Side-chain swaps in an antibody Fv directed at a Clostridium protein

The target is the Rho termination factor N-terminal domain-containing protein from Clostridium.

Target sequence: MYKLQKLNVIKIVDNENSKEKLILQGFEVIENTDGEAVKYNKLTVDKLKELAKEKGLENYSNMKKEELIAALKELDNAE

Starting Fv, numbered sequentially along each chain: VH: EVQLVESGAEVVKPGASVKMSCKASGYNINKYGMHWIKQTPGQGLEWIGAINFSNGKTSYTQKFKVKATLTSDKSSSTAYMQLSSLTSEDSAVYFCARSIIGYGGSMAYWGQGTSVTVSS VL: DIVMTQSPASLTVSLGQRATISCRASKSVTSYGVSYLHWYQQRPGQPPKLLIYLASKLASGVPARFNGSGSGTDFTLNIHPVEEEDAATYYCQHSEERPVTFGSGTKLEIK

Folding the sequences together gives this model.
Amino acid sequence: MYKLQKLNVIKIVDNENSKEKLILQGFEVIENTDGEAVKYNKLTVDKLKELAKEKGLENYSNMKKEELIAALKELDNAE
Amino acid sequence: EVQLVESGAEVVKPGASVKMSCKASGYNINKYGMHWIKQTPGQGLEWIGAINFSNGKTSYTQKFKVKATLTSDKSSSTAYMQLSSLTSEDSAVYFCARSIIGYGGSMAYWGQGTSVTVSS
Amino acid sequence: DIVMTQSPASLTVSLGQRATISCRASKSVTSYGVSYLHWYQQRPGQPPKLLIYLASKLASGVPARFNGSGSGTDFTLNIHPVEEEDAATYYCQHSEERPVTFGSGTKLEIK
Repeated sequence: MYKLQKLNVIKIVDNENSKEKLILQGFEVIENTDGEAVKYNKLTVDKLKELAKEKGLENYSNMKKEELIAALKELDNAE
Repeated sequence: EVQLVESGAEVVKPGASVKMSCKASGYNINKYGMHWIKQTPGQGLEWIGAINFSNGKTSYTQKFKVKATLTSDKSSSTAYMQLSSLTSEDSAVYFCARSIIGYGGSMAYWGQGTSVTVSS
Repeated sequence: DIVMTQSPASLTVSLGQRATISCRASKSVTSYGVSYLHWYQQRPGQPPKLLIYLASKLASGVPARFNGSGSGTDFTLNIHPVEEEDAATYYCQHSEERPVTFGSGTKLEIK
């Protein structure tokens, strides 16, 4: 289950195809199946480093915010 | 020091196959994917595909799904690319390249290139 | 596939002046505030060399006279001041999705 937002509009979908269609229309995912927000750009660097540590990324302490976001996206897609 | 060393130049006949190698050193190969890029004067740079050393998973540009086969050997730290059913359009320089996690899929390190010439 | 359009195809710049190279993506390559757009330099007979990653970050050993900017679909590489060693072909590349694709290249000559 995904919750997506564009401006003041919120939509909830339960499959990848519908999620991807909404992203193409300019929506952003704000919650995933576990209810966790997936907007890495809204997190602090300290929180991003904490998530990187939980996911087993090495050398995260020297990464800038954008590098942390890119790395977390890469790790999320490795499944 | 990270190094990617590619196999030597190949001159082959149409219809043959060629298998080239990219030997990696100076890093933990299980943490990085290996990419392959074709360069020709008329087509510029074309991403062929990538292989993950840790699990062997591959992805390809559609154009190359039948033409190219990517494999790897963890024990020798070597990635391979085989090109099949060669034609003159396959004459090119082929690079292997490595990304860095956190660099967004940019190619931070490149091999020296393997030249393939398909000649009748 | 995302098409990367570079302009100009070639340019000639006087030593010490500014070179400006444009790269346009057919679809946004920015996701979650990160632009997945990279720049490479390639001198004749050499492999490409990473100059700039994530639109604006300098790769190791790249001098500060190289500057990348932009987001979404429109990106710019600036070289100022241009030096003789900058004579090369420059490529943009996106990695927002697979397949990753390259621009057609911009040849920079120094006069």

Nothing here is assayed; every structure and every effect on binding is a computed prediction.

1. The first candidate carries two swaps, G to D at VH position 104 and E to N at VL position 96. The glycine, in CDR-H3, hydrogen-bonds through its backbone to target E74, while the glutamate, in CDR-L3, forms a salt bridge with target K73. Relative to the parent sequence, here the starting Fv, the pair is predicted to bind worse and is dropped. No reliable pose emerges. An acid beside target E74 and the loss of the salt bridge are both plausible costs.

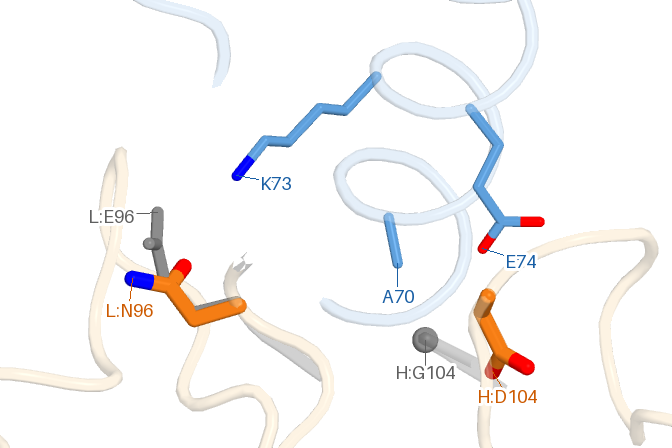
VH G104D and VL E96N laid onto the parent pose, with old side chains gray, new ones orange, and target A70, K73 and E74 blue. Only one of the repeated predictions is pictured each time, with dashes for its possible hydrogen bonds; the text follows the consensus of the predictions, so the two can differ.

2. G to P at VH position 102 is paired with Y to S at VL position 53. The glycine backbone bonds to target E74, and the framework tyrosine both rests against and hydrogen-bonds to target E67. The mutant is expected to bind less avidly than the parent sequence, which is retained. Its placement is uncertain, but either swap could remove a bond, since proline has no amide hydrogen and serine lacks tyrosine's reach.

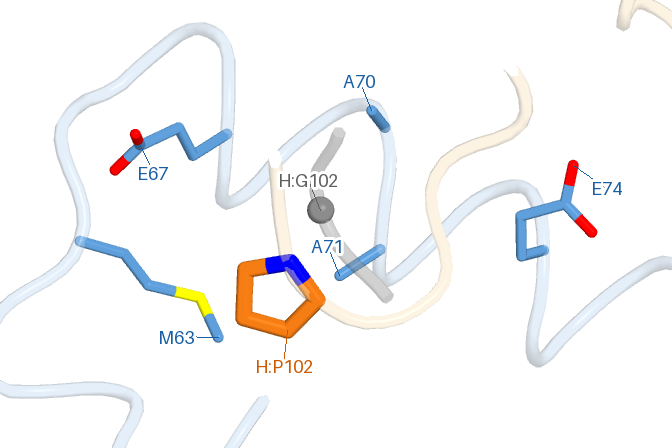
VH G102P with target M63, E67, A70, A71 and E74.

3. Adjacent CDR-H3 residues change, G to V at VH position 104 and G to N at VH position 105. The first makes a backbone bond to target E74, which the second only grazes. The variant's computed affinity is lower than that of the parent sequence, and it is set aside. It finds no dependable binding mode; perhaps the added bulk crowds the loop or restricts its backbone.

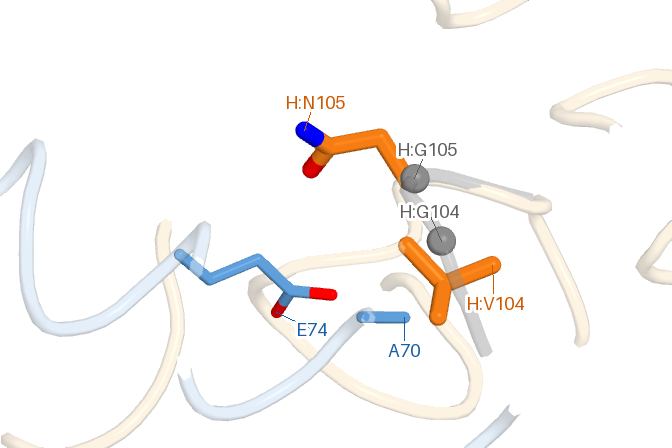
VH G104V and G105N superimposed on the parent pose, beside target A70 and E74.

4. A single swap, I to Y at VH position 100, replaces a CDR-H3 residue in marginal contact with target E74. The predicted verdict on binding is unfavorable, so the isoleucine stays. The tyrosine cannot be placed with confidence, and so faint an original contact does not explain the loss.

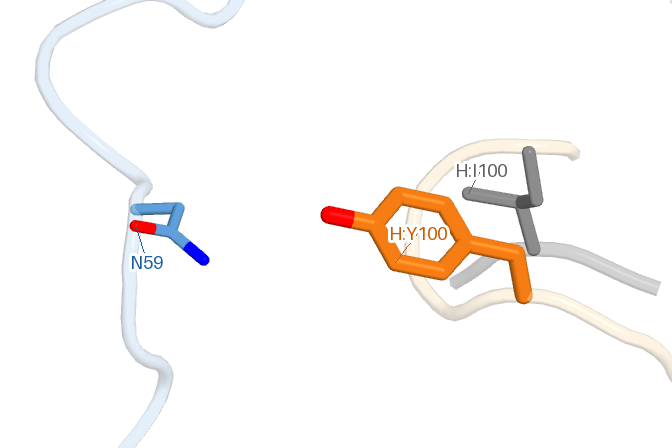
VH I100Y with target N59.

5. G to K at VH position 105 puts a positive charge where the glycine brushes target E74. Relative to the parent sequence, this candidate is predicted to bind worse and is not kept. Lysine could in principle pair with the glutamate, but no settled pose supports that. One reading is that the site has little room for a long side chain, whatever its charge.

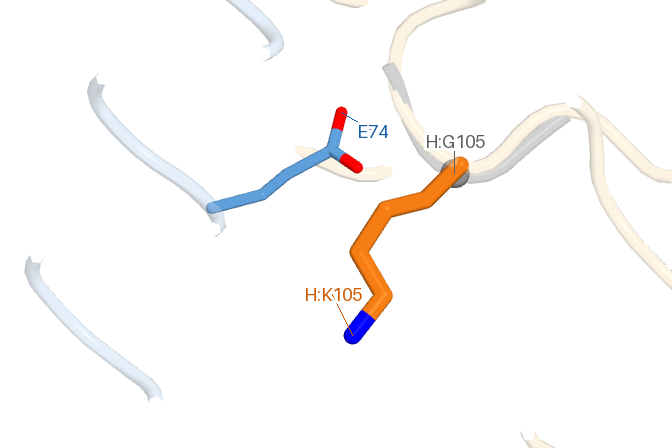
VH G105K overlaid on the parent pose, near target E74.

6. G to D at VH position 102 comes with Y to R at VL position 53, altering the residues that hydrogen-bond to target E74 and E67, respectively. The mutant is expected to bind less avidly than the parent sequence, and neither swap is adopted. Its contacts are unresolved. Aspartate may be repelled by target E74, and arginine, although complementary in charge to target E67, may not reproduce the tyrosine's fit.

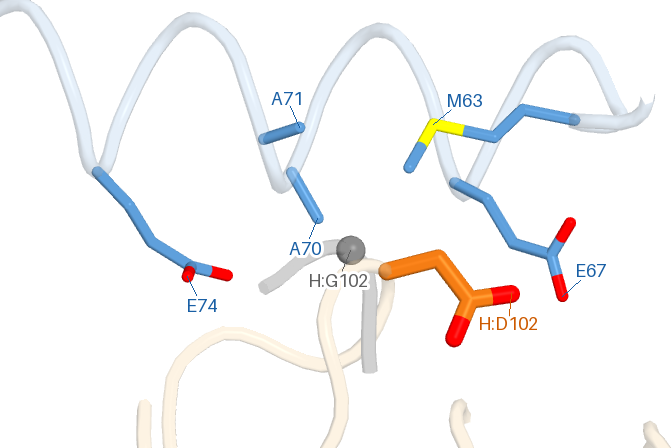
VH G102D laid onto the parent pose, with target M63, E67, A70, A71 and E74.

7. In CDR-L1, Y to Q at VL position 32 replaces a ring that lies against target K39. The variant's modelled affinity is far higher, and it becomes the parent sequence. The glutamine still touches target K39, adds contact with N41, and hydrogen-bonds to the target backbone at Y40 and N41. Its flexible amide can both donate and accept hydrogen bonds, which probably suits this stretch of main chain better than a bulky ring does.

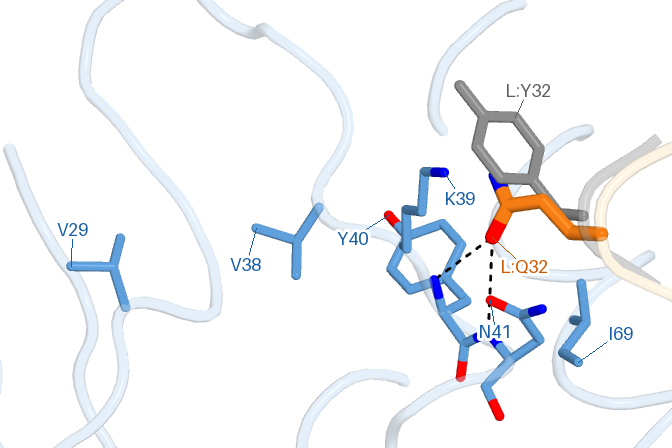
VL Y32Q among target V29, V38, K39, Y40, N41 and I69.

8. The neighboring swap, G to N at VL position 33, affects a residue that only skims target E66. The computed verdict on binding is roughly neutral, and the parent sequence stands. The asparagine lightly touches target N41 and E66, which suggests that it is accommodated at the rim of the interface without contributing much.

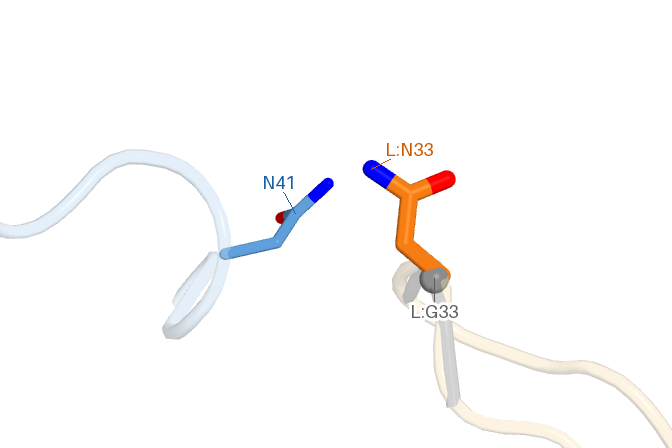
VL G33N beside target N41.

9. Two lysines enter, through I to K at VH position 101 and L to K at VL position 54. The isoleucine sits against target L57 and A71, and the CDR-L2 leucine against target E67 and A70. Relative to the parent sequence, the pair is predicted to bind far worse and is discarded. No trustworthy pose remains. Burying a charge against largely nonpolar surface is a likely penalty, though it cannot be assigned to one lysine.

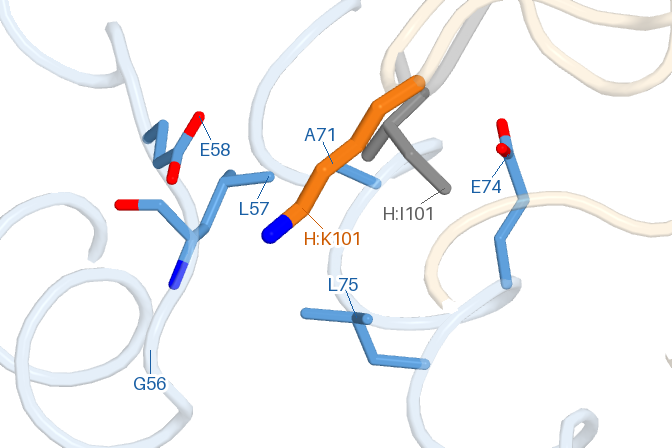
VH I101K superimposed on the parent pose, with target G56, L57, E58, A71, E74 and L75.

10. Y to D at VL position 36 removes a CDR-L1 ring that covers target A70 and K73. The mutant is expected to bind less avidly than the parent sequence, so the tyrosine remains. The aspartate forms a salt bridge with target K73 but lies close to the like-charged E74. The pose shifts, and despite new contacts elsewhere, the bonds from VH G102 and G104 to target E74 and from VL Q32 to target N41 are lost. Repulsion and the missing ring appear to outweigh the new ion pair.

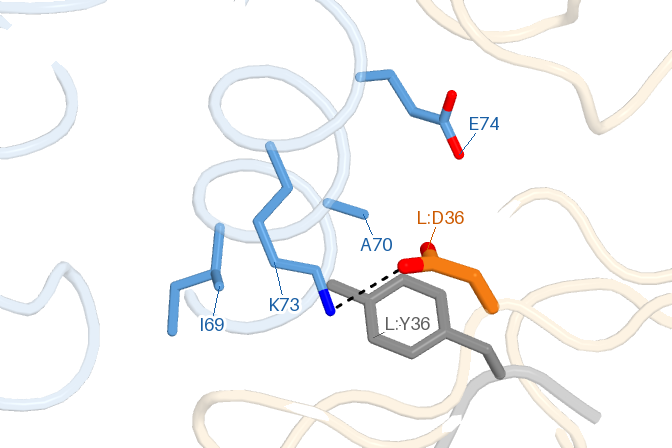
VL Y36D with target I69, A70, K73 and E74.

11. N to D at VH position 28 accompanies Q to Y at VL position 32. The CDR-H1 asparagine has no lasting target contact, whereas the glutamine bonds to the backbone of target Y40 and N41. The variant's predicted affinity is far lower than that of the parent sequence, which is kept. VH D28 also makes no steady contact. The restored tyrosine leans on target A37 and K39 without the backbone bonds, and VH I101 picks up target L75. Given candidate 7, losing the glutamine is the likelier cause.

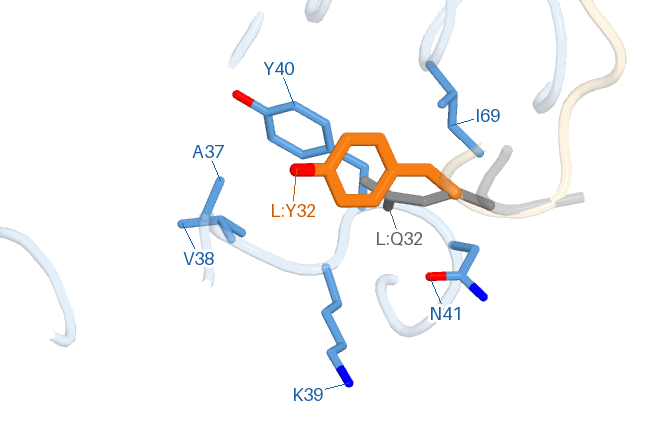
VL Q32Y with target A37, V38, K39, Y40, N41 and I69.

12. I to Y at VH position 101 is combined with E to V at VL position 96. The isoleucine contacts target L57 and A71, and the glutamate holds target K73 by a salt bridge and a backbone bond. The predicted verdict on binding is favorable, and both swaps enter the parent sequence. In a shifted pose, the tyrosine spans target M63, A70 and A71 and hydrogen-bonds to E74, while the valine backbone bonds to target N77. VH K31 trades its salt bridge with target E58 for packing there and a bond to the target G56 backbone, and VH Y32 bonds to target E58. VH G102 and G104 release target E74. A ring offering both nonpolar surface and a hydroxyl may drive the gain, but neither swap is tested alone.

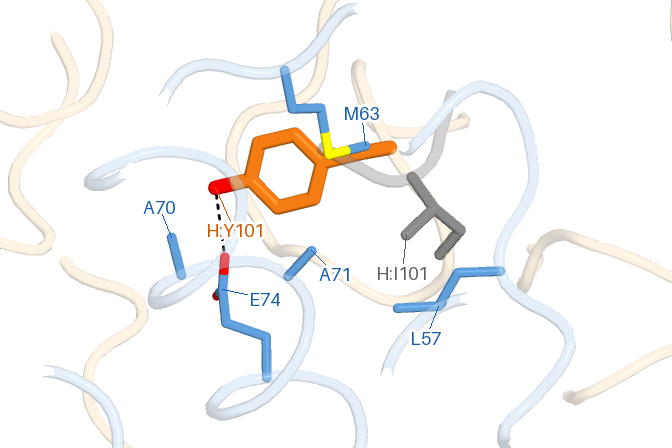
VH I101Y among target L57, M63, A70, A71 and E74.

13. V to K at VL position 34 is joined by K to R at VL position 57. The CDR-L1 valine nestles against target E66 and I69; the CDR-L2 lysine lies along target E66 and E67, forming a salt bridge with the former. Relative to the parent sequence, this candidate is predicted to bind far worse and goes no further. Its pose is undetermined. Lysine may fit poorly against target I69, or arginine's broader head may disturb the ion pair.

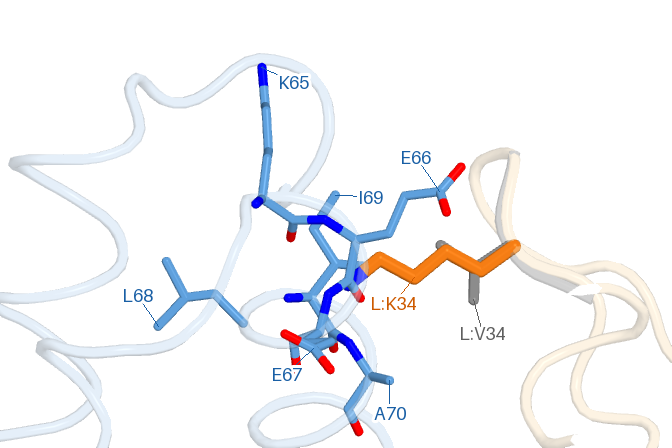
VL V34K overlaid on the parent pose, with target K65 through A70.

14. Y to F at VL position 53 deletes only the hydroxyl of the tyrosine that touches and hydrogen-bonds to target E67. The mutant is expected to bind far less avidly than the parent sequence and is rejected. No convincing pose survives, although the ring is preserved. This points to the hydroxyl's bond as an important anchor, consistent with the losses in the candidates carrying serine or arginine here.

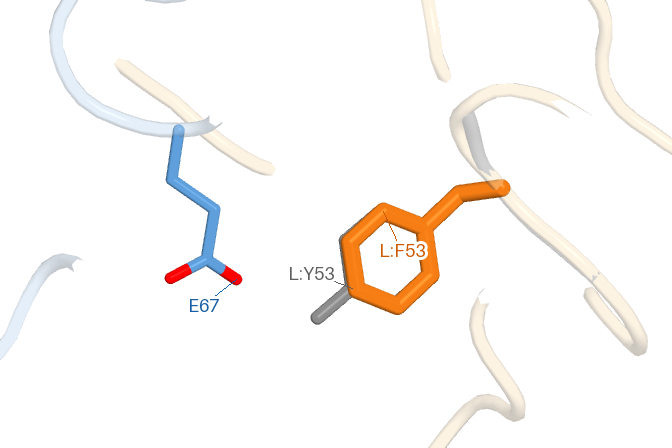
VL Y53F laid onto the parent pose, beside target E67.

15. Within CDR-H3, Y to M at VH position 103 comes with G to A at VH position 105. The tyrosine rests on target L75 and A78, and the glycine backbone by now bonds to target E74. The variant's computed affinity is higher, making it the new parent sequence. Both new residues keep the same partners, so the contacts alone do not explain the gain. Flexible methionine may fit the nonpolar patch more closely, or alanine may steady the loop while being small enough to fit where asparagine and lysine perhaps do not.

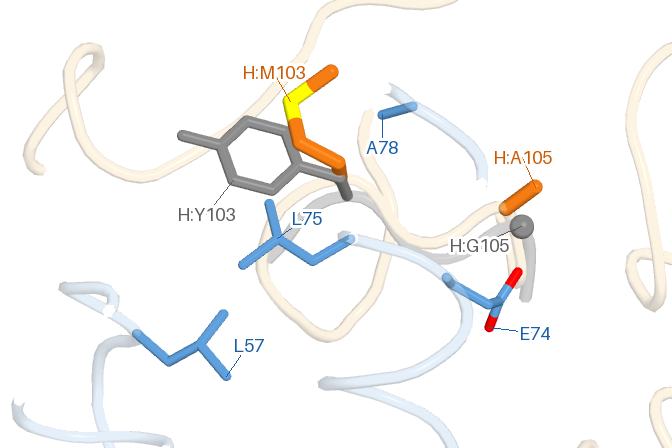
VH Y103M and G105A with target L57, E74, L75 and A78.

16. G to N at VL position 33 recurs in the updated parent sequence, where the glycine still scarcely meets target E66. The modelled verdict on binding is about neutral, and the glycine is retained. Asparagine again makes only glancing contact with target N41 and E66, apparently too little to matter.

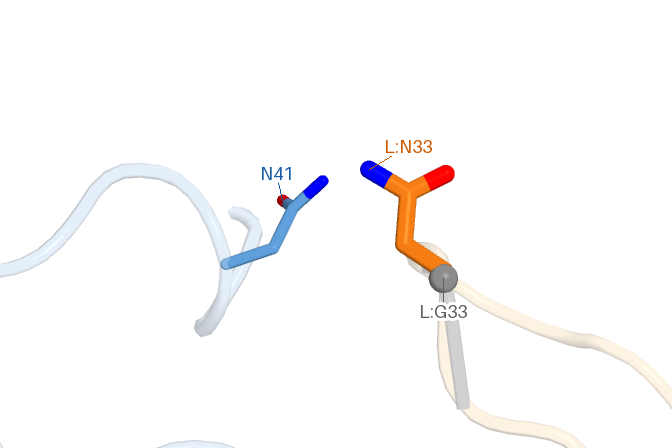
VL G33N shown with target N41.

17. S to I at VH position 99 enlarges a CDR-H3 residue that has no persistent contact with the target. Relative to the parent sequence, the swap is predicted to bind far worse and is left out. The isoleucine hardly reaches target E74, yet the pose moves. VH Y101 gains packing against target E74 and L75, and VH G102 regains its bond to target E74, but VH K31 loses its bond to target G56 and VH Y32 lets go of target E58. The branched side chain may act indirectly, reshaping CDR-H3 at the expense of CDR-H1.

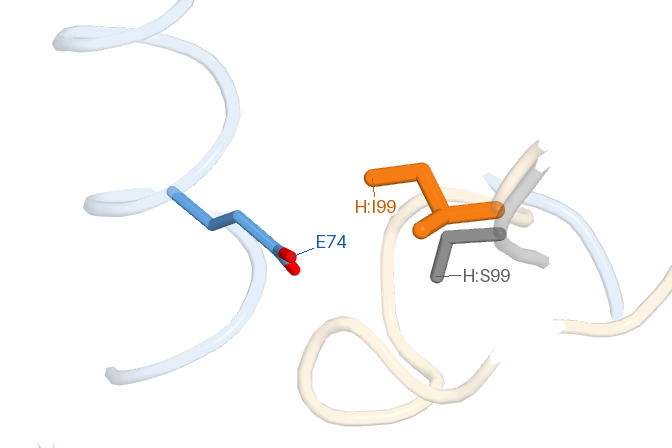
VH S99I near target E74, with the parent binder laid onto the new pose.

The best design overall is candidate 15, which carries Y101, M103 and A105 in VH and Q32 and V96 in VL. It is predicted to bind far better than the starting Fv, and its interface is modelled with moderate confidence.

Final sequence: VH: EVQLVESGAEVVKPGASVKMSCKASGYNINKYGMHWIKQTPGQGLEWIGAINFSNGKTSYTQKFKVKATLTSDKSSSTAYMQLSSLTSEDSAVYFCARSIYGMGASMAYWGQGTSVTVSS VL: DIVMTQSPASLTVSLGQRATISCRASKSVTSQGVSYLHWYQQRPGQPPKLLIYLASKLASGVPARFNGSGSGTDFTLNIHPVEEEDAATYYCQHSVERPVTFGSGTKLEIK

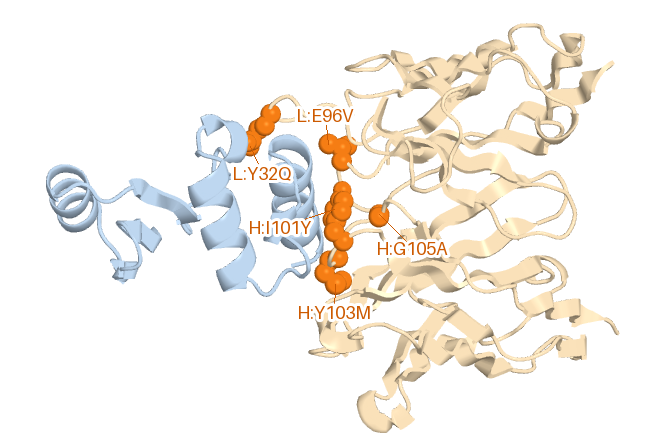
The whole final complex, with the target pale blue, the binder pale orange, and side chains that differ from the start as orange spheres.

The predictions favor a binder that covers the helical target surface from E66 to A78 and secures it with well-placed hydrogen bonds. The clearest preferences, each isolated by a single swap, are a glutamine at VL 32 for the backbone of target Y40 and N41, a tyrosine with its hydroxyl at VL 53 for target E67, and a tyrosine rather than an acid at VL 36, over target A70 and K73.

Paired swaps give less direct support to a tyrosine at VH 101 reaching target M63, A70, A71 and E74, a methionine at VH 103 on target L75 and A78, a small alanine at VH 105, and a valine at VL 96, where the salt bridge appears dispensable. The modelled interface also draws on nonpolar VL V34 and L54, on VL K57 paired with target E66, and on VH K31 and Y32 at the target loop around G56 and E58.

The predictions disfavor lysine in place of nonpolar contact residues, acids near target E74, and bulkier side chains at VH 99 and 100. Every candidate replacing the glycines at VH 102 or 104 also fares worse, though always alongside another swap. Overall, they reward close fit and uncharged hydrogen-bonding groups over added charge.